Our target was a DUF7878 domain-containing protein from Robertmurraya, and the sequence used may represent just one domain of it.

Target sequence: MNPLRLEFKLHKYISVDRKLIKQRNGKLLVDIQGDFEMYIHNKCFFKEPSLALLELGVALTKWDRVRDFTYYTIEHDEREGPLLTFNNKGEKGWRLFSIWQLFESEDSLSIEMITTEVESFLQDLDEELVNTYGFNIEGFLNRKIGFFGI

Starting minibinder, 64 residues: MKKKRRKEERDLQGKIIEEFLEEYEKEVEENKDNPEFVYTADYFLEAFREFQKAWYEEEEKEKQ

This is the structural model for those sequences.
Amino acid sequence: MNPLRLEFKLHKYISVDRKLIKQRNGKLLVDIQGDFEMYIHNKCFFKEPSLALLELGVALTKWDRVRDFTYYTIEHDEREGPLLTFNNKGEKGWRLFSIWQLFESEDSLSIEMITTEVESFLQDLDEELVNTYGFNIEGFLNRKIGFFGI
Amino acid sequence: MKKKRRKEERDLQGKIIEEFLEEYEKEVEENKDNPEFVYTADYFLEAFREFQKAWYEEEEKEKQ
């Protein structure tokens, strides 16, 4: 049973400029917001009611699944620390950390547990982005294949 | 309270973002007819990091 669970909900009531969507404009990284929650063993580790979900999704997509993952959001002073990290602790496994964590995660997670849940989160986020805005993360990032008259 | 701490930090970070977006939107408008200027996610993030770095460097000089 995977002890890690990522949950989100896009803020669909906020109007996003359709011109920016057509352009695959980078400003969408801050315009697309939503609720984000992370659970470890069904206990809420981190909860943010307004997170830049597209920004997070892009960061997770670019993560190589091998080295440590570190996510800073432009909406928070990075000098205070990362909003989310996955850190390889060797034989102990991987540890999660957030400057806004609600408890210390002493439990070691496997990389398989983390990557499985991250891929599930990204698949769900892609579906919501397509349903809400008509694009997925790959399409947003791949401007060289951007077909719509650019 | 955690919320008060975040508010003060977000006020500063919010100001940095607001100033960055003013410059970013001005650049986008000035180049709207030039197809060689593509405002990708990578460009946006890199431009913001440079802008924020300049802000932090000014702050450091004033501390000394």

The site offered a hydrophobic surface around target residues L29, V30, I74 and F140, and a highly charged loop from E75 to E80, with E48 and W100 nearby. The binder met it with two helices. Each candidate was made from the best design so far, the current lead, and compared with it. All structures and binding effects here were computed, and would need experiments to confirm them.

## Candidate 1

For F44L, predicted affinity showed no real departure from the starting design. In helix 2, F44 had rested against target G26, K27, V30 and I74, and leucine reached only G26 and K27. Binder I17 picked up contact with target I74, perhaps compensating. The change was not kept.

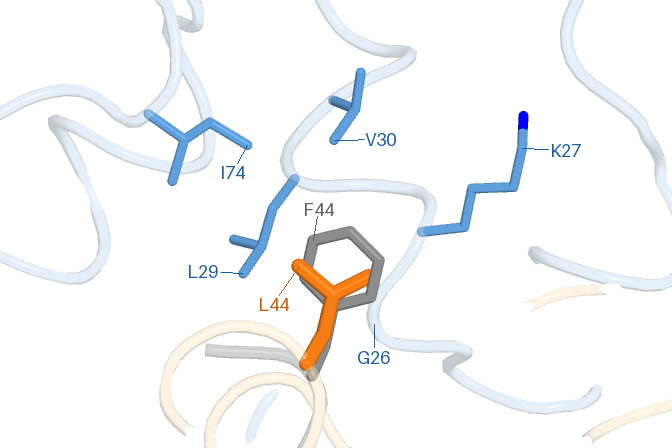
F44L beside target G26, K27, V30 and I74, with the old side chain gray, the new one orange and target residues blue. In every panel, a dashed line is a polar contact in that particular model; a bond that most other predictions lack is treated as absent in the text.

## Candidate 2

According to the prediction, the T40D variant bound better, and it became the current lead. This loop position only grazed target R24 and G26, before and after. A negative charge may have suited the neighborhood of target R24 and R143, although no salt bridge appeared.

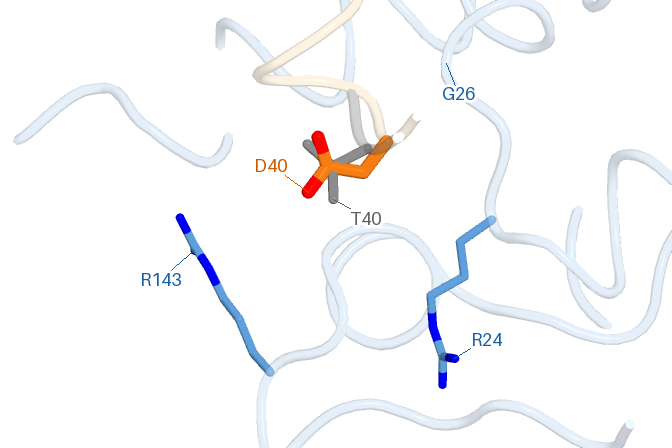
T40D with target R24, G26 and R143.

## Candidate 3

Carrying R6G+Q13Y+F48Y+Y56R, the binder was expected to attach less firmly than the current lead. In helix 1, glycine gave up R6's salt bridge to target E48 and its packing against W100. Both new tyrosines hydrogen-bonded to target backbone. In helix 2, R56 paired with target D77 and E78 but sat near the positive R79. The lost bridge or that repulsion could have contributed.

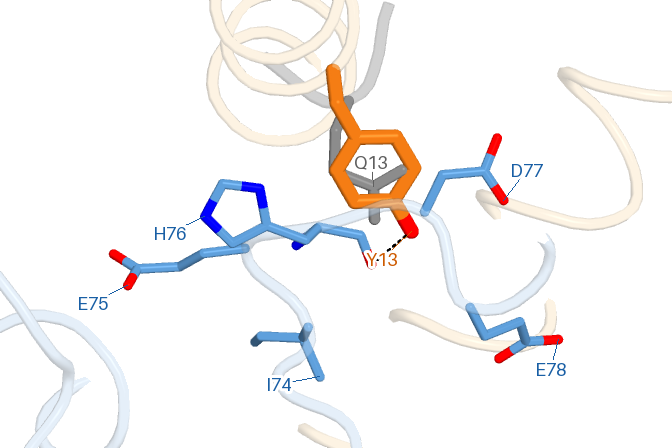
Q13Y with target I74 through E78.

## Candidate 4

The modelled complex with the A41V variant held less tightly than the current lead. In helix 2, A41 had nestled against target L29 and F140, whereas valine touched F140 and L141. Its branched side chain may have been too bulky to sit where alanine did.

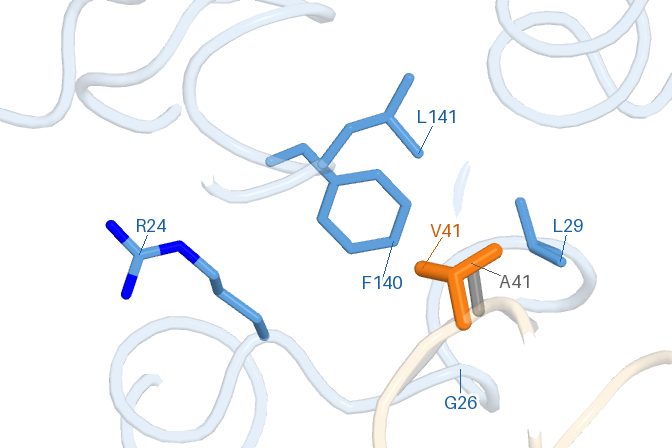
A41V with target L29, F140 and L141.

## Candidate 5

For K3F, the affinity estimate was about level with the current lead. Near the binder's N-terminus, lysine had only brushed target L102, and phenylalanine only brushed E48 and S50, apparently finding nowhere to bury its ring.

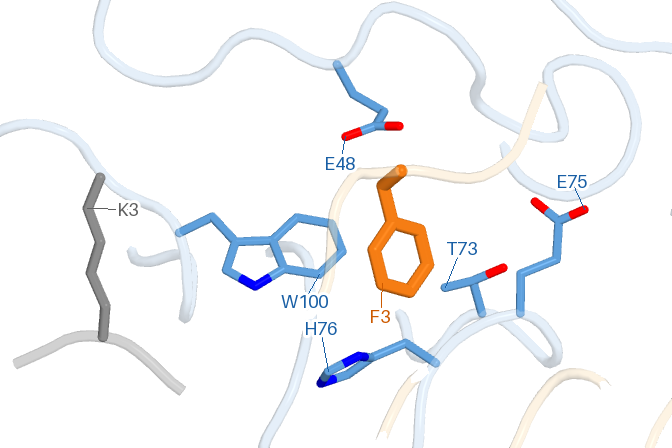
K3F with target E48, H76 and W100, the old binder overlaid on the new pose.

## Candidate 6

The Y39P variant was predicted to bind better than the current lead, and was carried forward with T40D. Both residues made the same backbone hydrogen bond to target G26, so contacts did not explain the gain. Proline restricts the backbone, and may have steadied the loop before helix 2.

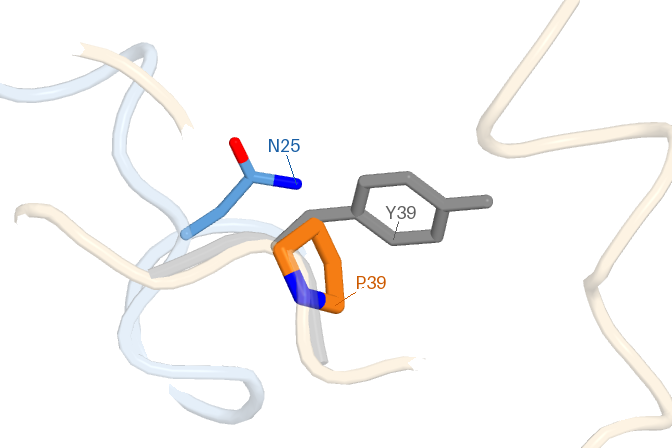
Y39P with target N25.

## Candidate 7

With E25S+F44L+L45Y+E59W, the binder was expected to attach less firmly than the current lead. S25 stayed marginal. In helix 2, L44 kept only target G26, and W59 lost the salt bridge to target R79. Y45 added a hydrogen bond to target E55, seemingly too little to offset the losses.

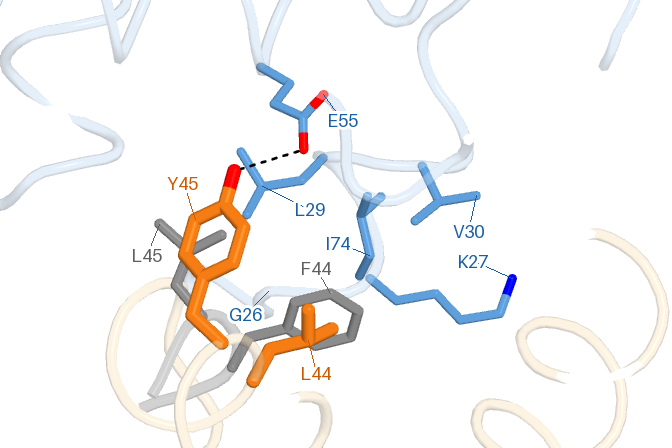
F44L+L45Y with target G26, L29, E55 and I74.

## Candidate 8

The computed complex with the E9Q variant held about as tightly as the current lead. E9, in helix 1, had no stable contact by this stage, while glutamine lay against target H76 and E80. The added contacts brought no clear benefit, and the change was set aside.

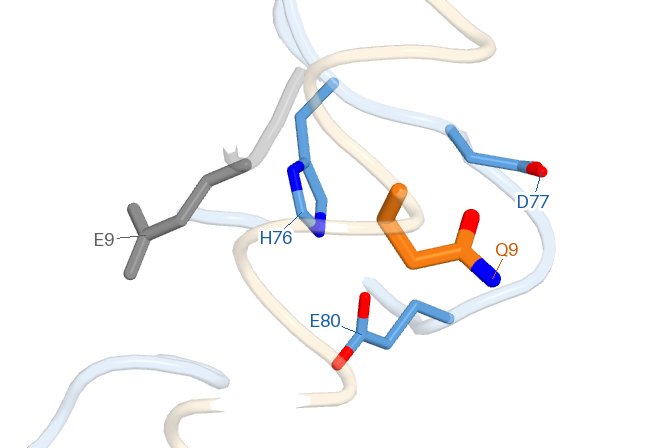
E9Q with target H76, D77 and E80, the old binder overlaid on the new pose.

## Candidate 9

For R6D+Y24F+E25Y+Y56H, predicted affinity declined from the current lead. Reversing the charge at binder position 6 removed the bridge to target E48. F24 and H56 lost the hydrogen bonds that tyrosines had made to target N25 and D77, though Y25 gained one to target K27. Any of those losses might have mattered.

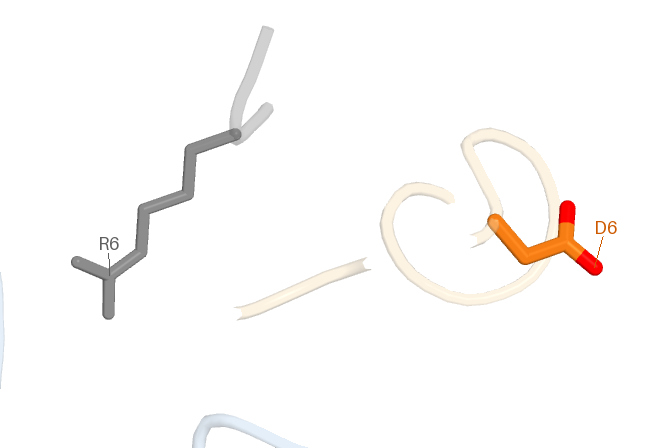
R6D, the old binder overlaid on the new pose, with no target residue near enough to draw.

## Candidate 10

According to the prediction, the F48P variant bound far worse than the current lead. F48 had packed against target I74, and the variant could not be placed reliably on the target. Proline lacks the backbone hydrogen a helix needs, so it probably disrupted helix 2 besides removing the ring.

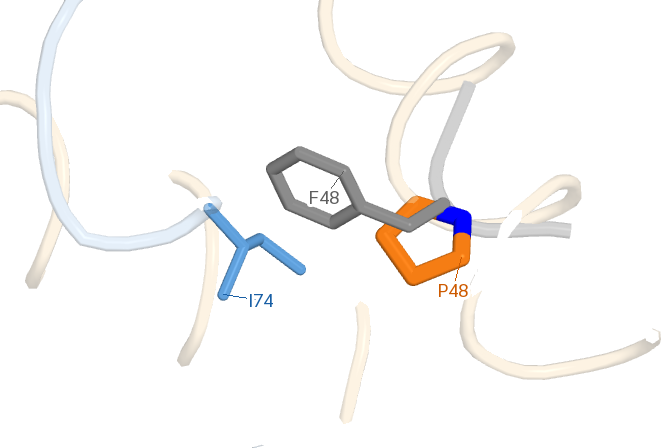
F48P with target I74.

## Candidate 11

Carrying R5T+E9Q+R10K+Q13G, the binder was expected to attach more firmly, and all four changes entered the current lead. T5 only skimmed the target. In helix 1, Q9 made a backbone hydrogen bond to target D77 and packed against E80 and W100. Where R10 had hardly touched, K10 formed a salt bridge with target E48 and leaned on H76.

G13 surrendered glutamine's hydrogen bond to target I74, but neighboring binder G14 gained a backbone bond to target E75. The helix may have settled closer to the loop, though no single change could be credited.

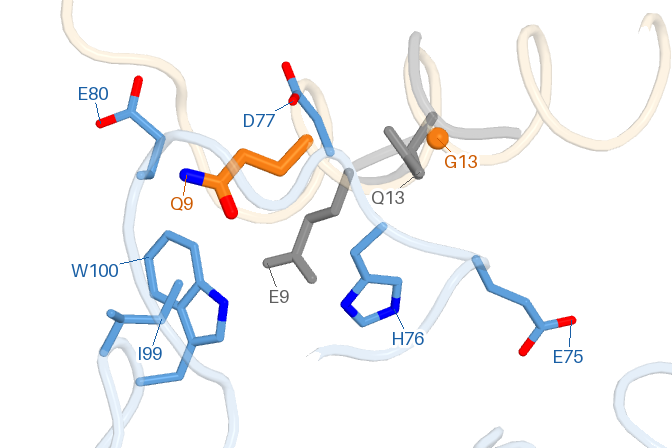
E9Q+Q13G with target E75, D77, E80 and W100, the old binder overlaid on the new pose.

## Candidate 12

The modelled complex with the Q9F+K10W+D40N+F48Y variant held far less tightly than the current lead. No trustworthy pose emerged, so there were no new contacts to read. Large aromatics may have fitted poorly where Q9 and K10 had met target D77 and E48, and the binder also lost its charge at position 40.

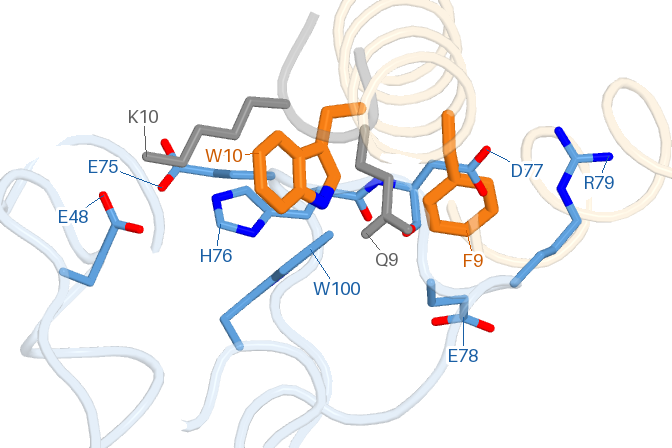
Q9F+K10W with target E48, D77 and W100, the variant overlaid on the earlier design's pose.

## Candidate 13

For K4L+K10R+G13A+G14K, the affinity estimate fell below the current lead. L4 removed a positive charge near target R79, R10 retained the bridge to target E48, and A13 packed against target E75 and H76. However, binder positions 9 and 14 lost their backbone bonds to the target loop, suggesting that helix 1 sat differently.

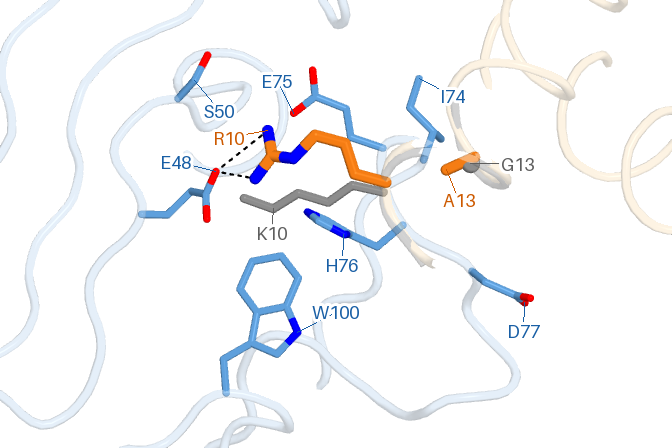
K10R+G13A with target E48, E75 and H76.

## Candidate 14

The K3M variant was predicted to bind much like the current lead. Lysine and methionine both merely grazed target E80, again suggesting that this loop position contributed little.

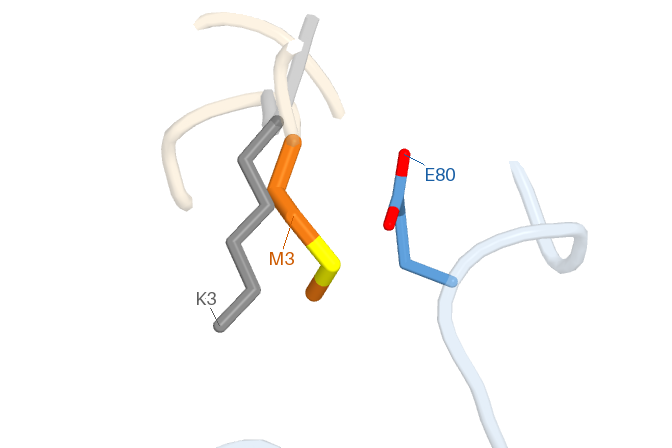
K3M with target E80.

## Candidate 15

With R6A+L21K+V38S+F48W, the binder was expected to attach less firmly than the current lead. Alanine lost R6's bridge to target E48 and its hydrogen bond to the K47 backbone, while S38 lost the loop's contact with target R143. K21 and W48 still met target K27 and I74, respectively. The missing contacts were plausible causes, but could not be separated.

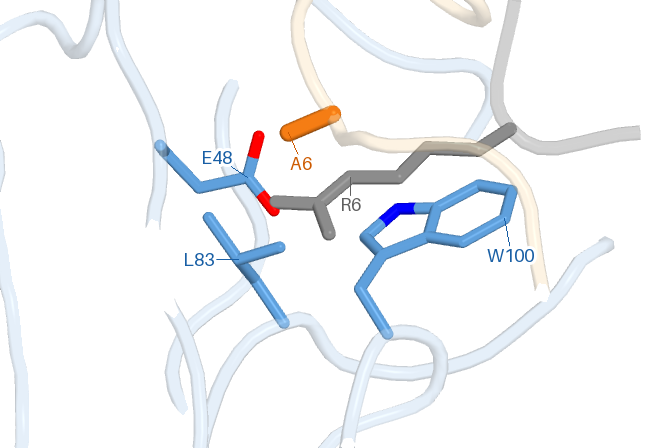
R6A with target E48, L83 and W100, the old binder overlaid on the new pose.

## Candidate 16

The computed complex with the G14R variant held about as tightly as the current lead. Arginine preserved the backbone bond to target E75, so this helix 1 position apparently had room for a long side chain. Glycine stayed.

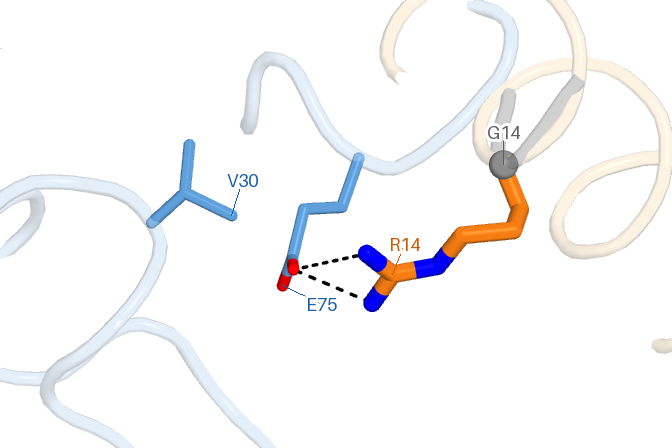
G14R with target V30 and E75.

## Candidate 17

For K2H+G13L+G14K+F44Y, predicted affinity dropped far below the current lead. H2 made no lasting contact, L13 lay along target E75 to D77, and Y44 kept phenylalanine's partners. The backbone bonds from binder positions 9 and 14 vanished, and binder I17 left target V30 and I74 for E75. Perhaps tyrosine's hydroxyl disturbed that hydrophobic cluster, but it was never tested alone.

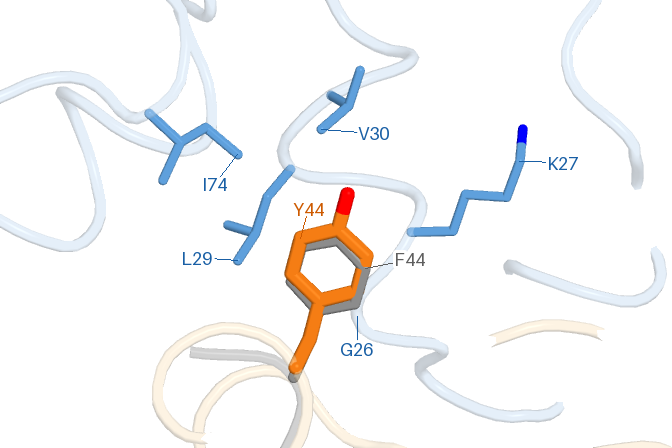
F44Y with target G26, K27, V30 and I74.

## Candidate 18

According to the prediction, the R6W+L12M+L21S+V38I variant bound worse than the current lead. W6 still met target E48 and W100, but an uncharged ring could not form the salt bridge. S21 scarcely reached target K27, where leucine had packed. M12 and I38 kept their partners, making positions 6 and 21 the likelier causes.

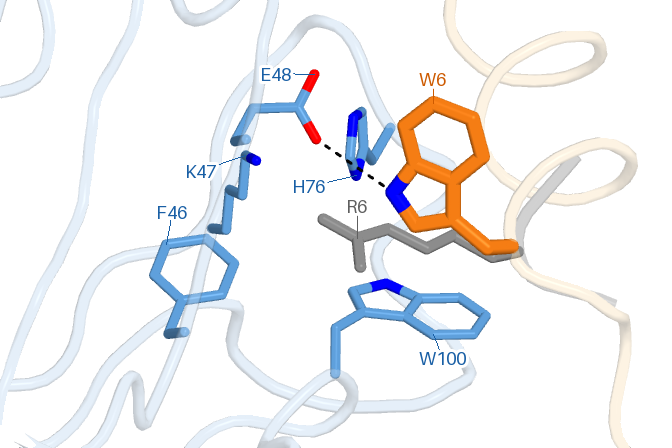
R6W with target K47, E48 and W100.

## Candidate 19

Carrying G13M, the binder was expected to attach about as firmly as the current lead, which stayed in place. Methionine packed against target E75, H76 and D77, while binder Q9 and G14 lost their backbone-to-backbone bonds. The new packing, with a different hydrogen bond from Q9 to target D77, may have balanced the loss.

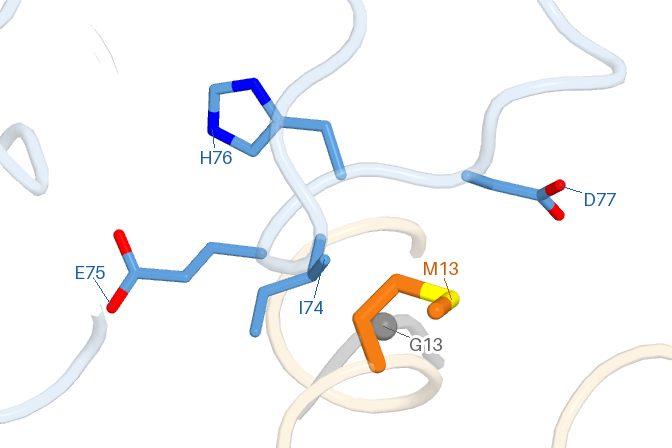
G13M with target I74 through D77.

## The final design and what the target favored

The best design was candidate 11, carrying R5T+E9Q+R10K+Q13G+Y39P+T40D. It was predicted to bind far better than the start, with a confidently modelled interface.

Final sequence: MKKKTRKEQKDLGGKIIEEFLEEYEKEVEENKDNPEFVPDADYFLEAFREFQKAWYEEEEKEKQ

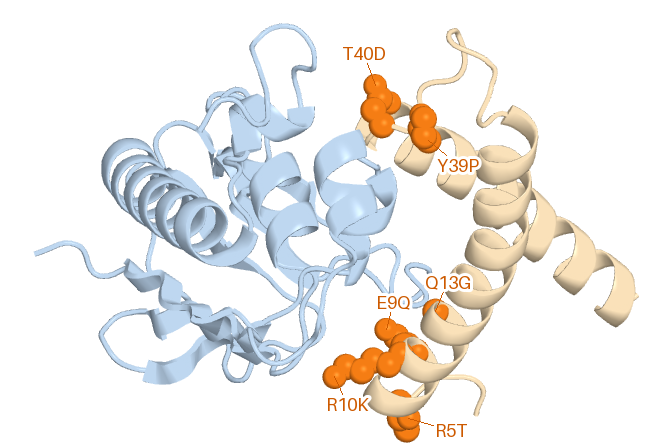
The final complex, with the target pale blue, the binder pale orange and side chains that differ from the start as orange spheres.

So what did this target want? The predictions favored a hydrophobic center, with binder I17, A41, F44, L45 and F48 covering target L29, V30, I74 and F140. Position 41 preferred alanine to valine, and position 44 tolerated leucine as a lone change. Every candidate replacing F48 fared worse, although only proline was tried alone. In the loop before helix 2, proline at 39 and aspartate at 40 each improved predicted binding.

Around that center, the predictions favored complementary charges and hydrogen bonds: binder R6 and K10 facing target E48, binder D42 and E59 facing target K62 and R79, and binder Y24 and Y56 reaching target N25 and D77. All candidates lacking R6 declined, though always alongside other changes. Binder Q9 and G14 held the target's acidic loop through backbone bonds, yet glycine was not essential, since methionine at 13 and arginine at 14 were each tolerated.

The predictions argued against proline within helix 2 and extra bulk at binder position 41. More tentatively, they disfavored combinations that removed R6 or L21, put large aromatics at 9 and 10, or paired lysine at 14 with a change at 13.